# Side-chain replacements in a minibinder against an HTH hxlR-type domain-containing protein

The target was an HTH hxlR-type domain-containing protein.

Target sequence: MEHYQKELQAIQDALHIVSGRWKMPIIALLCNGEFRYSELEKGLPKITPRMLSKELRDLEQNELVIRKVHQTLPVKVTYELADYGYTLVPLIIELTNWGLAHREKIMNEKHKTAQP

Starting binder sequence: GLSRQGLRRGLYFLRFLDEGRDRYERALALAAAGEADERDRVHIFNYDLAMAYMRPVFRRFRRDHGLESLPTEEVARRFAAYARRVLAQQ

Predicted starting complex, target first:
Amino acid sequence: MEHYQKELQAIQDALHIVSGRWKMPIIALLCNGEFRYSELEKGLPKITPRMLSKELRDLEQNELVIRKVHQTLPVKVTYELADYGYTLVPLIIELTNWGLAHREKIMNEKHKTAQP
Amino acid sequence: GLSRQGLRRGLYFLRFLDEGRDRYERALALAAAGEADERDRVHIFNYDLAMAYMRPVFRRFRRDHGLESLPTEEVARRFAAYARRVLAQQ
């Protein structure tokens, strides 16, 4: 029997960092530039302030997101994707493609069983 | 510089961007008209991400090769030539 222990651990390491409903969507938004907290919140329908704050802290701790404090009047705080964070883009694209195909599969099954 | 994997991914995304440009423009027009389907929206999303991925790749390539003053189209051409040359060396 072949053994995959190192490869399975690599998958778990990736999932540990990118798990959850919001981390990947936040990363995708930040690919478009530097944003204030309120702008991120508007771009993520149904995220709560508590969840957005938690996800941003986690992403910052993993060096995927940079939080910047601008010494302007008034003080401005923004978030941007770190260069390391851009290395997740290929994964996001593949997940999005897979998710679309999966949703189409599931919707076709519901249509076959739905009643008027 | 960029690793061999980074060069390979850069070439892949440059080709994706080139081959997908017409479809991207059509998908944007359909979205503006309220007529984009989900495949159109996913193509827009993926295309935008590919452009975003290439931004730091080109920034680094410009710095490494003294190309900061060149327009992005020329940087892309030079990146592709460089990457193909390096990858052919094994």
């Amino acid at each position: 029997m072949e053994h995959y222990q190192k490869e399975l651990q690599a998958i778990q390491d990736a999932l540990h960092i990118v798990s959850g409903r919001w981390k990947m969507p936040i990363i995708a938004l930040l690919c478009n530039g530097e944003f204030r907290y309120s702008e991120l919140e508007k771009g993520l329908p149904k995220i709560t302030p508590r969840m957005l704050s938690k996800e941003l802290r986690d992403l910052e701790q993993n060096e995927l997101v940079i939080r910047k404090v601008h010494q302007t009047l008034p003080v401005k705080v923004t978030y941007e994707l770190a260069d390391y964070g851009y290395t997740l883009v290929p994964l996001i694209i593949e997940l999005t493609n897979w998710g679309l195909a999966h949703r189409e599969k599931i919707m076709n099954e519901k249509h076959k069983t739905a009643q008027p | 510089g960029l690793s061999r994997q980074g060069l390979r991914r850069g070439l892949y995304f440059l080709r994706f961007l080139d081959e997908g440009r017409d479809r991207y423009e059509r998908a944007l027009a359909l979205a503006a008209a309220g007529e984009a389907d989900e495949r159109d929206r996913v193509h827009i999303f993926n295309y935008d991400l590919a452009m975003a991925y290439m931004r730091p790749v080109f920034r680094r390539f410009r710095r490494d090769h003294g190309l900061e003053s060149l327009p992005t189209e020329e940087v892309a051409r030079r990146f592709a030539a460089y990457a193909r040359r390096v990858l052919a060396q094994q």

All structures and effects on binding described here were computed, so they are plausible estimates rather than measurements.

1. The first variant carried L49I, in the binder's second helix, where leucine lay against target residues A28, C31, I92 and I93. Were the binder to take on L49I, the predicted result would be a large loss of binding. The variant could not be placed reliably on the target, so its contacts were unknown. Isoleucine branches closer to the backbone than leucine and may have fitted this hydrophobic patch poorly. The starting design was kept.

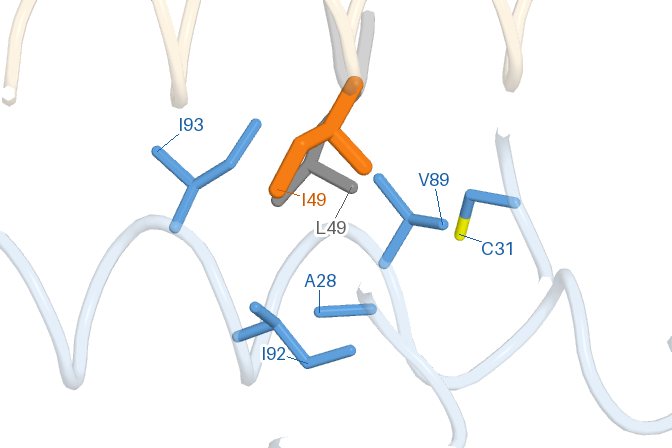
L49I, with the old side chain in gray, the new one in orange, and target residues A28, C31, V89, I92 and I93 in blue. These views use one predicted model apiece and draw its polar contacts as dashes; the text follows the consensus of the predictions, so the two can differ.

2. A52R replaced a small second-helix residue that touched the target's C31. Assuming the binder acquired A52R, the complex was expected to be much less stable. No dependable binding arrangement emerged. A long, charged side chain may have been hard to accommodate where a methyl group already reached the target, and alanine stayed.

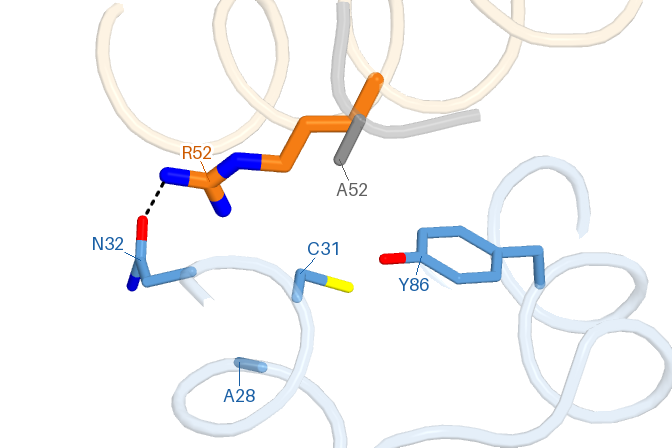
A52R beside target residues A28, C31, N32 and Y86.

3. P56M changed a second-helix proline that rested against the target's Y86. The replacement was evaluated for its effect on binding, and the prediction was strongly favorable. Methionine kept the contact with Y86 and also reached the target's D83. Its flexible side chain probably covered more surface, and removing proline, which cannot donate a backbone hydrogen bond, may have steadied the helix. This variant became the best design so far.

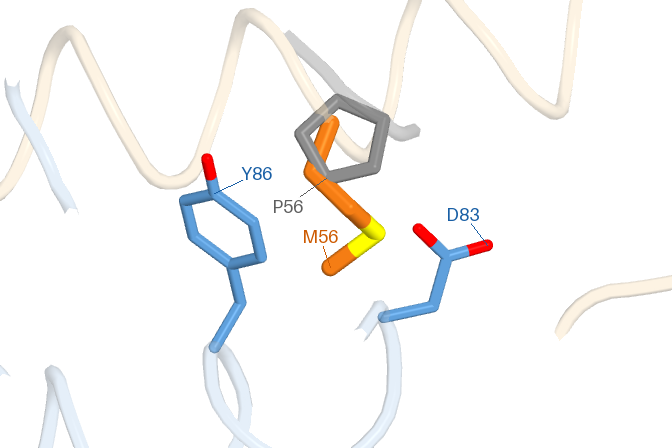
P56M with target residues D83 and Y86.

4. With P56M in place, R39L replaced a second-helix arginine that formed a salt bridge with the target's E104. The predicted effect on affinity was detrimental. Leucine lay against the target's L100 instead, and the binder's A52 gained a contact with the target's Y86. These nonpolar contacts apparently did not make up for the lost charge pair, so R39 was retained.

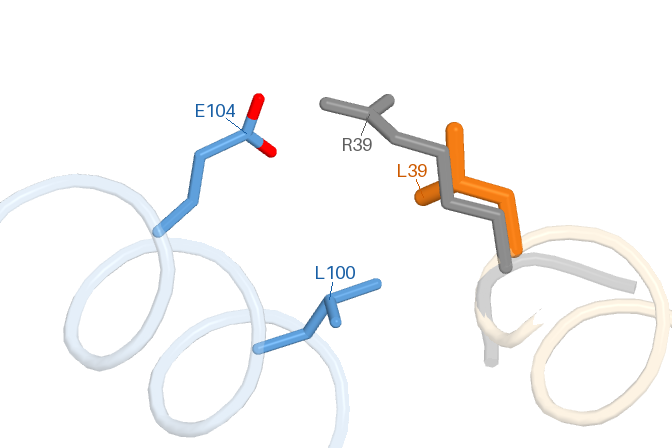
R39L with target residues L100 and E104.

5. F45N removed a second-helix aromatic ring that touched target residues A28, I92 and T96. Computed affinity showed no real departure from the best design so far. Asparagine made no consistent contact with the target, which suggested that the ring contributed less than its position implied, or that something offset its loss. The replacement was not carried forward.

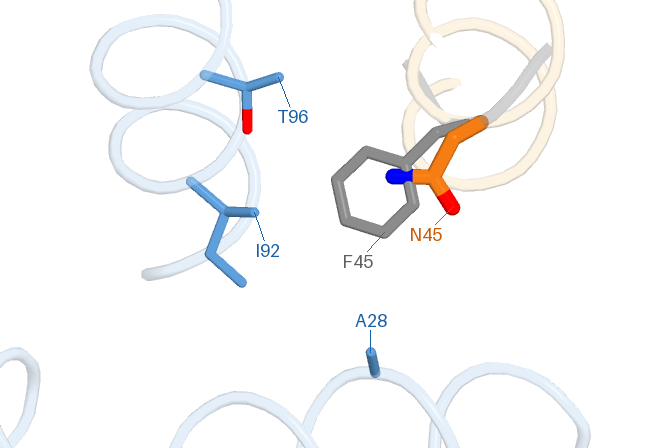
F45N near target residues A28, I92 and T96.

6. A52M put a long, uncharged side chain in place of the binder alanine that met the target's C31. The modelled verdict was greatly reduced binding. Methionine still touched C31 but found no further partner. Since arginine had also fared badly here, limited room was a likelier explanation than charge alone. Alanine was kept.

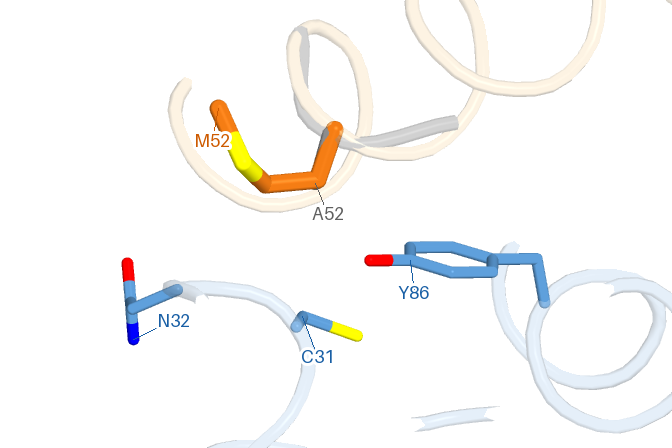
A52M beside target residues C31, N32 and Y86.

7. V42N replaced a second-helix valine that sat against the target's T96 and L100. Were the binder to adopt it, a loss of binding would be expected. Asparagine stayed in touch with L100 but lost T96. A polar amide was probably a poorer match than the compact, nonpolar valine for the methyl groups of these target residues, and the variant was set aside.

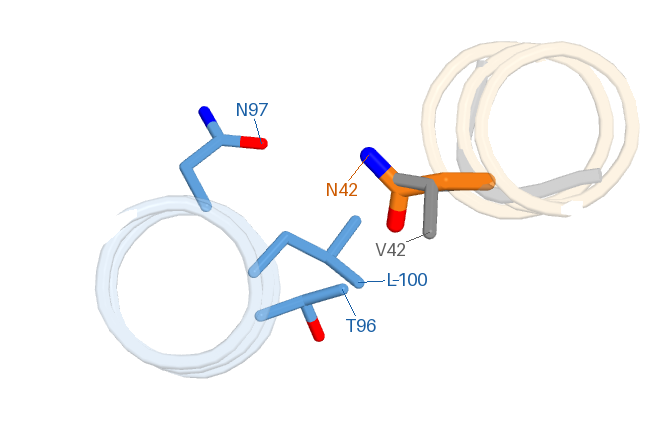
V42N with target residues T96, N97 and L100.

8. F45M returned to the binder phenylalanine that lay over the target's A28, I92 and T96. With this replacement, the complex was predicted to be less stable. Methionine touched only T96, and the binder's L49 lost its contact with the target's I92. Loss of the ring alone could not explain the result, because asparagine had been tolerated. The disturbance around L49 may have mattered more. F45 remained.

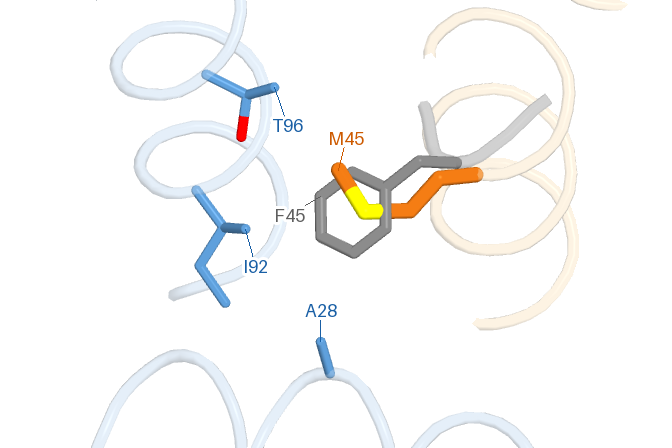
F45M near target residues A28, I92 and T96.

9. V42L lengthened the binder side chain next to the target's T96 and L100 while keeping it hydrophobic. When its effect on binding was computed, the call was unfavorable. Leucine touched the same target residues, so the contacts offered no explanation. Taken with V42N, the result suggested that valine's short, branched shape mattered as well as its nonpolar character, and valine stayed.

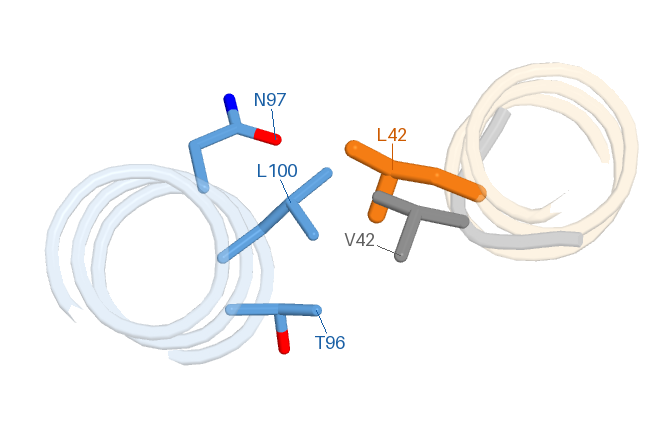
V42L with target residues T96, N97 and L100.

10. R60D reversed the charge of a second-helix arginine that leaned against the target's D83. The expected effect on affinity was strongly detrimental. The new aspartate placed its negative charge near that of D83, and the binder's M56 lost its contact with the same residue. Repulsion between the carboxylates probably loosened this end of the interface. R60 was retained.

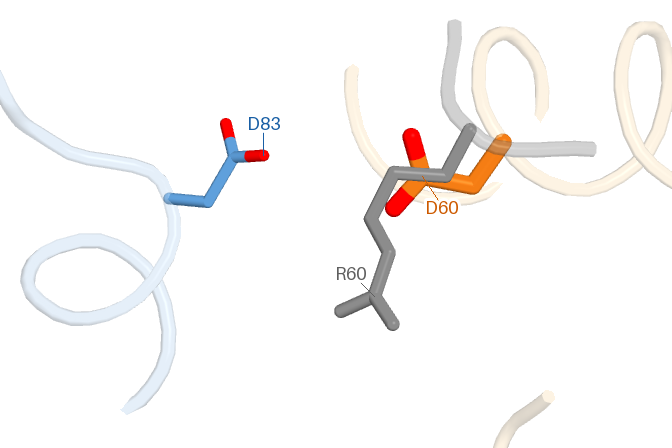
R60D beside target residue D83.

11. G6M added a side chain in the binder's first helix, at a glycine with no lasting target contact. Predicted affinity showed an improvement over the best design so far. Methionine did not consistently reach the target either, but the binder's F13 gained a contact with the target's V89. The benefit was presumably indirect: methionine favors a helix more than glycine does and may have helped position F13. The G6M/P56M design was carried forward.

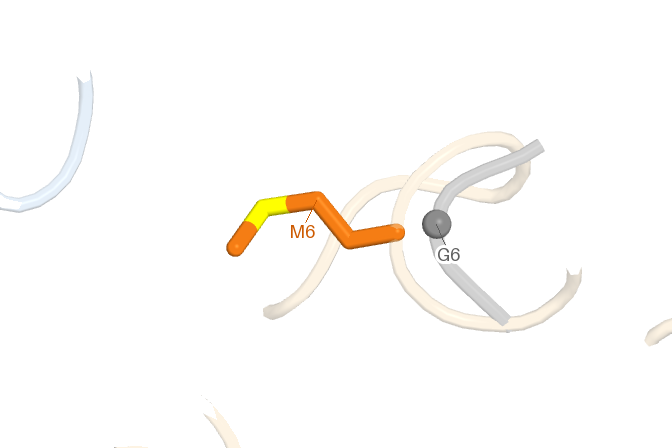
G6M, with no target residue near enough to be shown.

12. L49W placed a large aromatic side chain at the binder leucine that, in the best design so far, touched the target's C31, I92 and I93. The computed verdict was sharply reduced binding. Tryptophan kept those partners and also reached the target's M24, I27, A28 and V89. Touching more of a target need not mean fitting it better, and the bulky ring may have strained the surrounding packing. As with L49I, the site seemed to prefer the shape of leucine, which was kept.

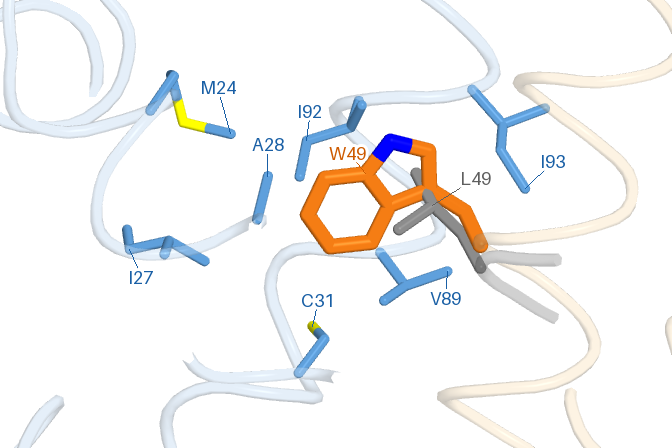
L49W among target residues M24, I27, A28, C31, V89, I92 and I93.

13. A50V enlarged a second-helix alanine that only grazed the target's V89 and I93. Were the binder to take on A50V, the model indicated that binding would weaken. Valine made the same marginal contacts, while the binder's F13 lost the target's V89 and I93, and the binder's E38 no longer rested against the target's R103. The extra bulk may have displaced F13 while offering little in return. The variant was dropped.

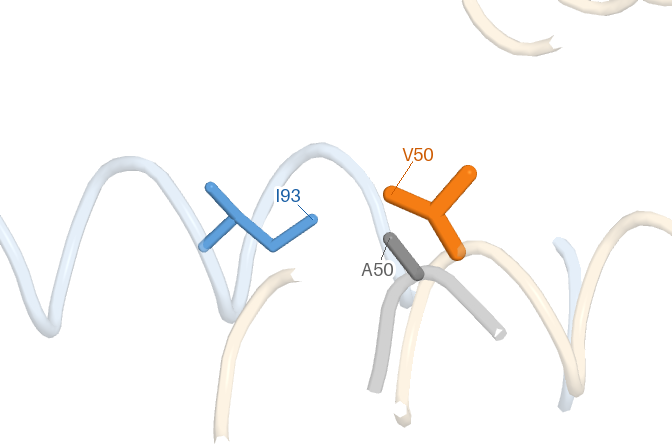
A50V near target residue I93.

14. A50Y introduced an aromatic ring at the same binder alanine, on the fringe of the target's V89 and I93. Assuming the binder acquired it, the modelled complex would be far less stable. Tyrosine did settle against I93, but the binder's F13 again lost V89 and I93, and the binder's E38 lost the target's L100. Both replacements suggested that a small residue here left room for F13, with the larger one costing more. A50 stayed.

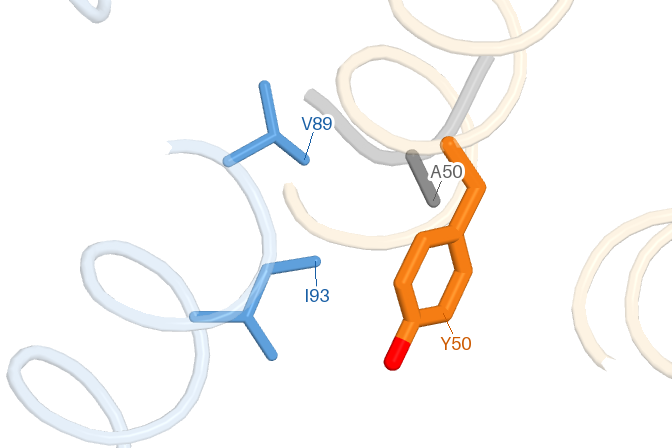
A50Y near target residues V89 and I93.

15. M56E put an acidic residue in place of the binder methionine that touched the target's D83 and Y86. It was assessed for its effect on binding, and the predicted call was strongly unfavorable. Glutamate still met Y86 but brought a negative charge close to D83. The binder's R60 gained a hydrogen bond to the backbone of D83, while its F13 lost the target's V89. As with R60D, repulsion was the likely cause, and methionine was retained.

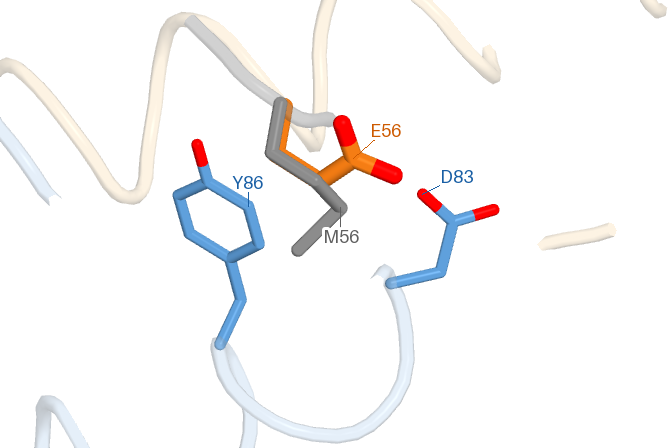
M56E with target residues D83 and Y86.

16. Y53R replaced a second-helix tyrosine that nestled against the target's Y86, V89 and P90. The modelled effect on affinity was severely detrimental. Arginine still touched V89 and P90 and formed a hydrogen bond to the backbone of Y86. However, the binder's F13 lost the target's V89, and the binder's R55 lost its hydrogen bond to the backbone of the target's C31. A flexible, charged chain probably could not substitute for a flat ring on this largely nonpolar surface. Y53 remained.

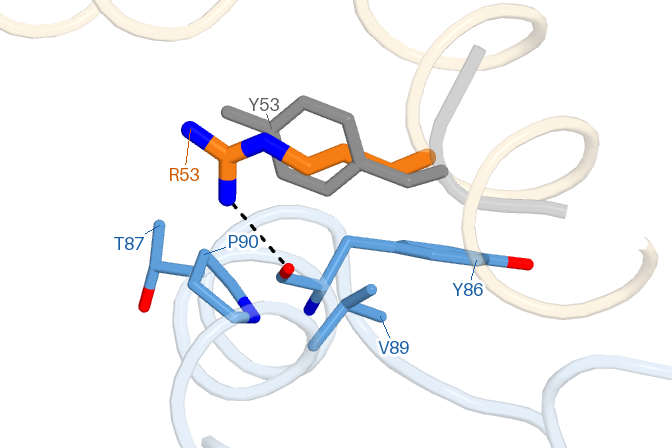
Y53R among target residues Y86, T87, V89 and P90.

17. R9D reversed the charge of a first-helix arginine that touched the target's P90. Expected affinity improved over the best design so far. Aspartate also touched P90, so the contacts did not account for the gain. One possibility was that a negative charge eased repulsion among the arginines of the binder's first helix. The replacement was kept.

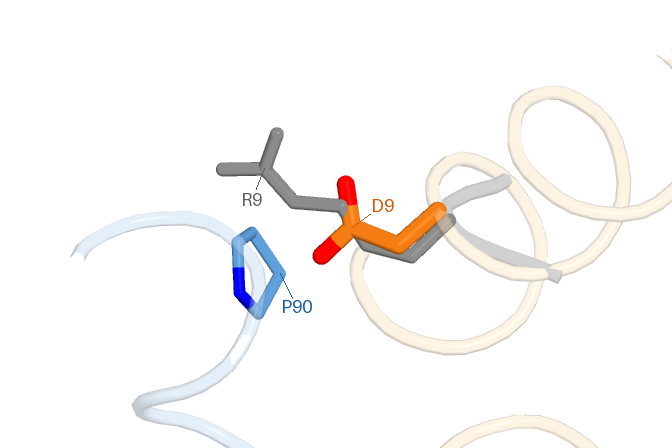
R9D beside target residue P90.

The best design overall carried G6M/R9D/P56M. Its predicted binding was far better than that of the starting design, and its interface was modelled with confidence.

Final binder sequence: GLSRQMLRDGLYFLRFLDEGRDRYERALALAAAGEADERDRVHIFNYDLAMAYMRMVFRRFRRDHGLESLPTEEVARRFAAYARRVLAQQ

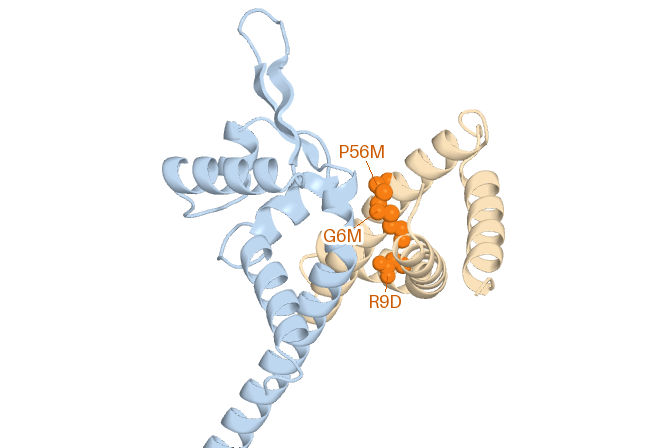
The whole final complex, with the target in pale blue, the binder in pale orange, and the side chains changed by G6M/R9D/P56M as orange spheres.

For this target, the predictions favored a binder helix with closely fitted, mostly nonpolar side chains along its middle. The preferred binder residues were leucine at 49 against the target's A28, C31, I92 and I93, tyrosine at 53 against its Y86, V89 and P90, and valine at 42 against its T96 and L100. Methionine suited position 56, beside the target's D83 and Y86, while positions 50 and 52 did best as alanine. Position 45 was less clear, accepting asparagine in place of phenylalanine but faring worse with methionine.

Toward the ends of that helix, the predictions favored binder arginines facing acidic target residues, with R39 near E104 and R60 near D83. The final model also held salt bridges from the binder's E38 and R59 to the target's R103 and D83, respectively, and a hydrogen bond from the binder's N46 to the target's N97, although no variant tested these directly. In the binder's first helix, F13 covered the target's V89, P90 and I93, and methionine at 6 and aspartate at 9 were favored, probably for indirect reasons.

The predictions argued against acidic side chains near the target's D83, proline at binder position 56, added bulk at 50 or 52, and arginine in place of the ring at 53. Even conservative hydrophobic replacements at 42 and 49 lowered predicted binding, which suggested that this surface rewarded a matching shape more than a larger side chain.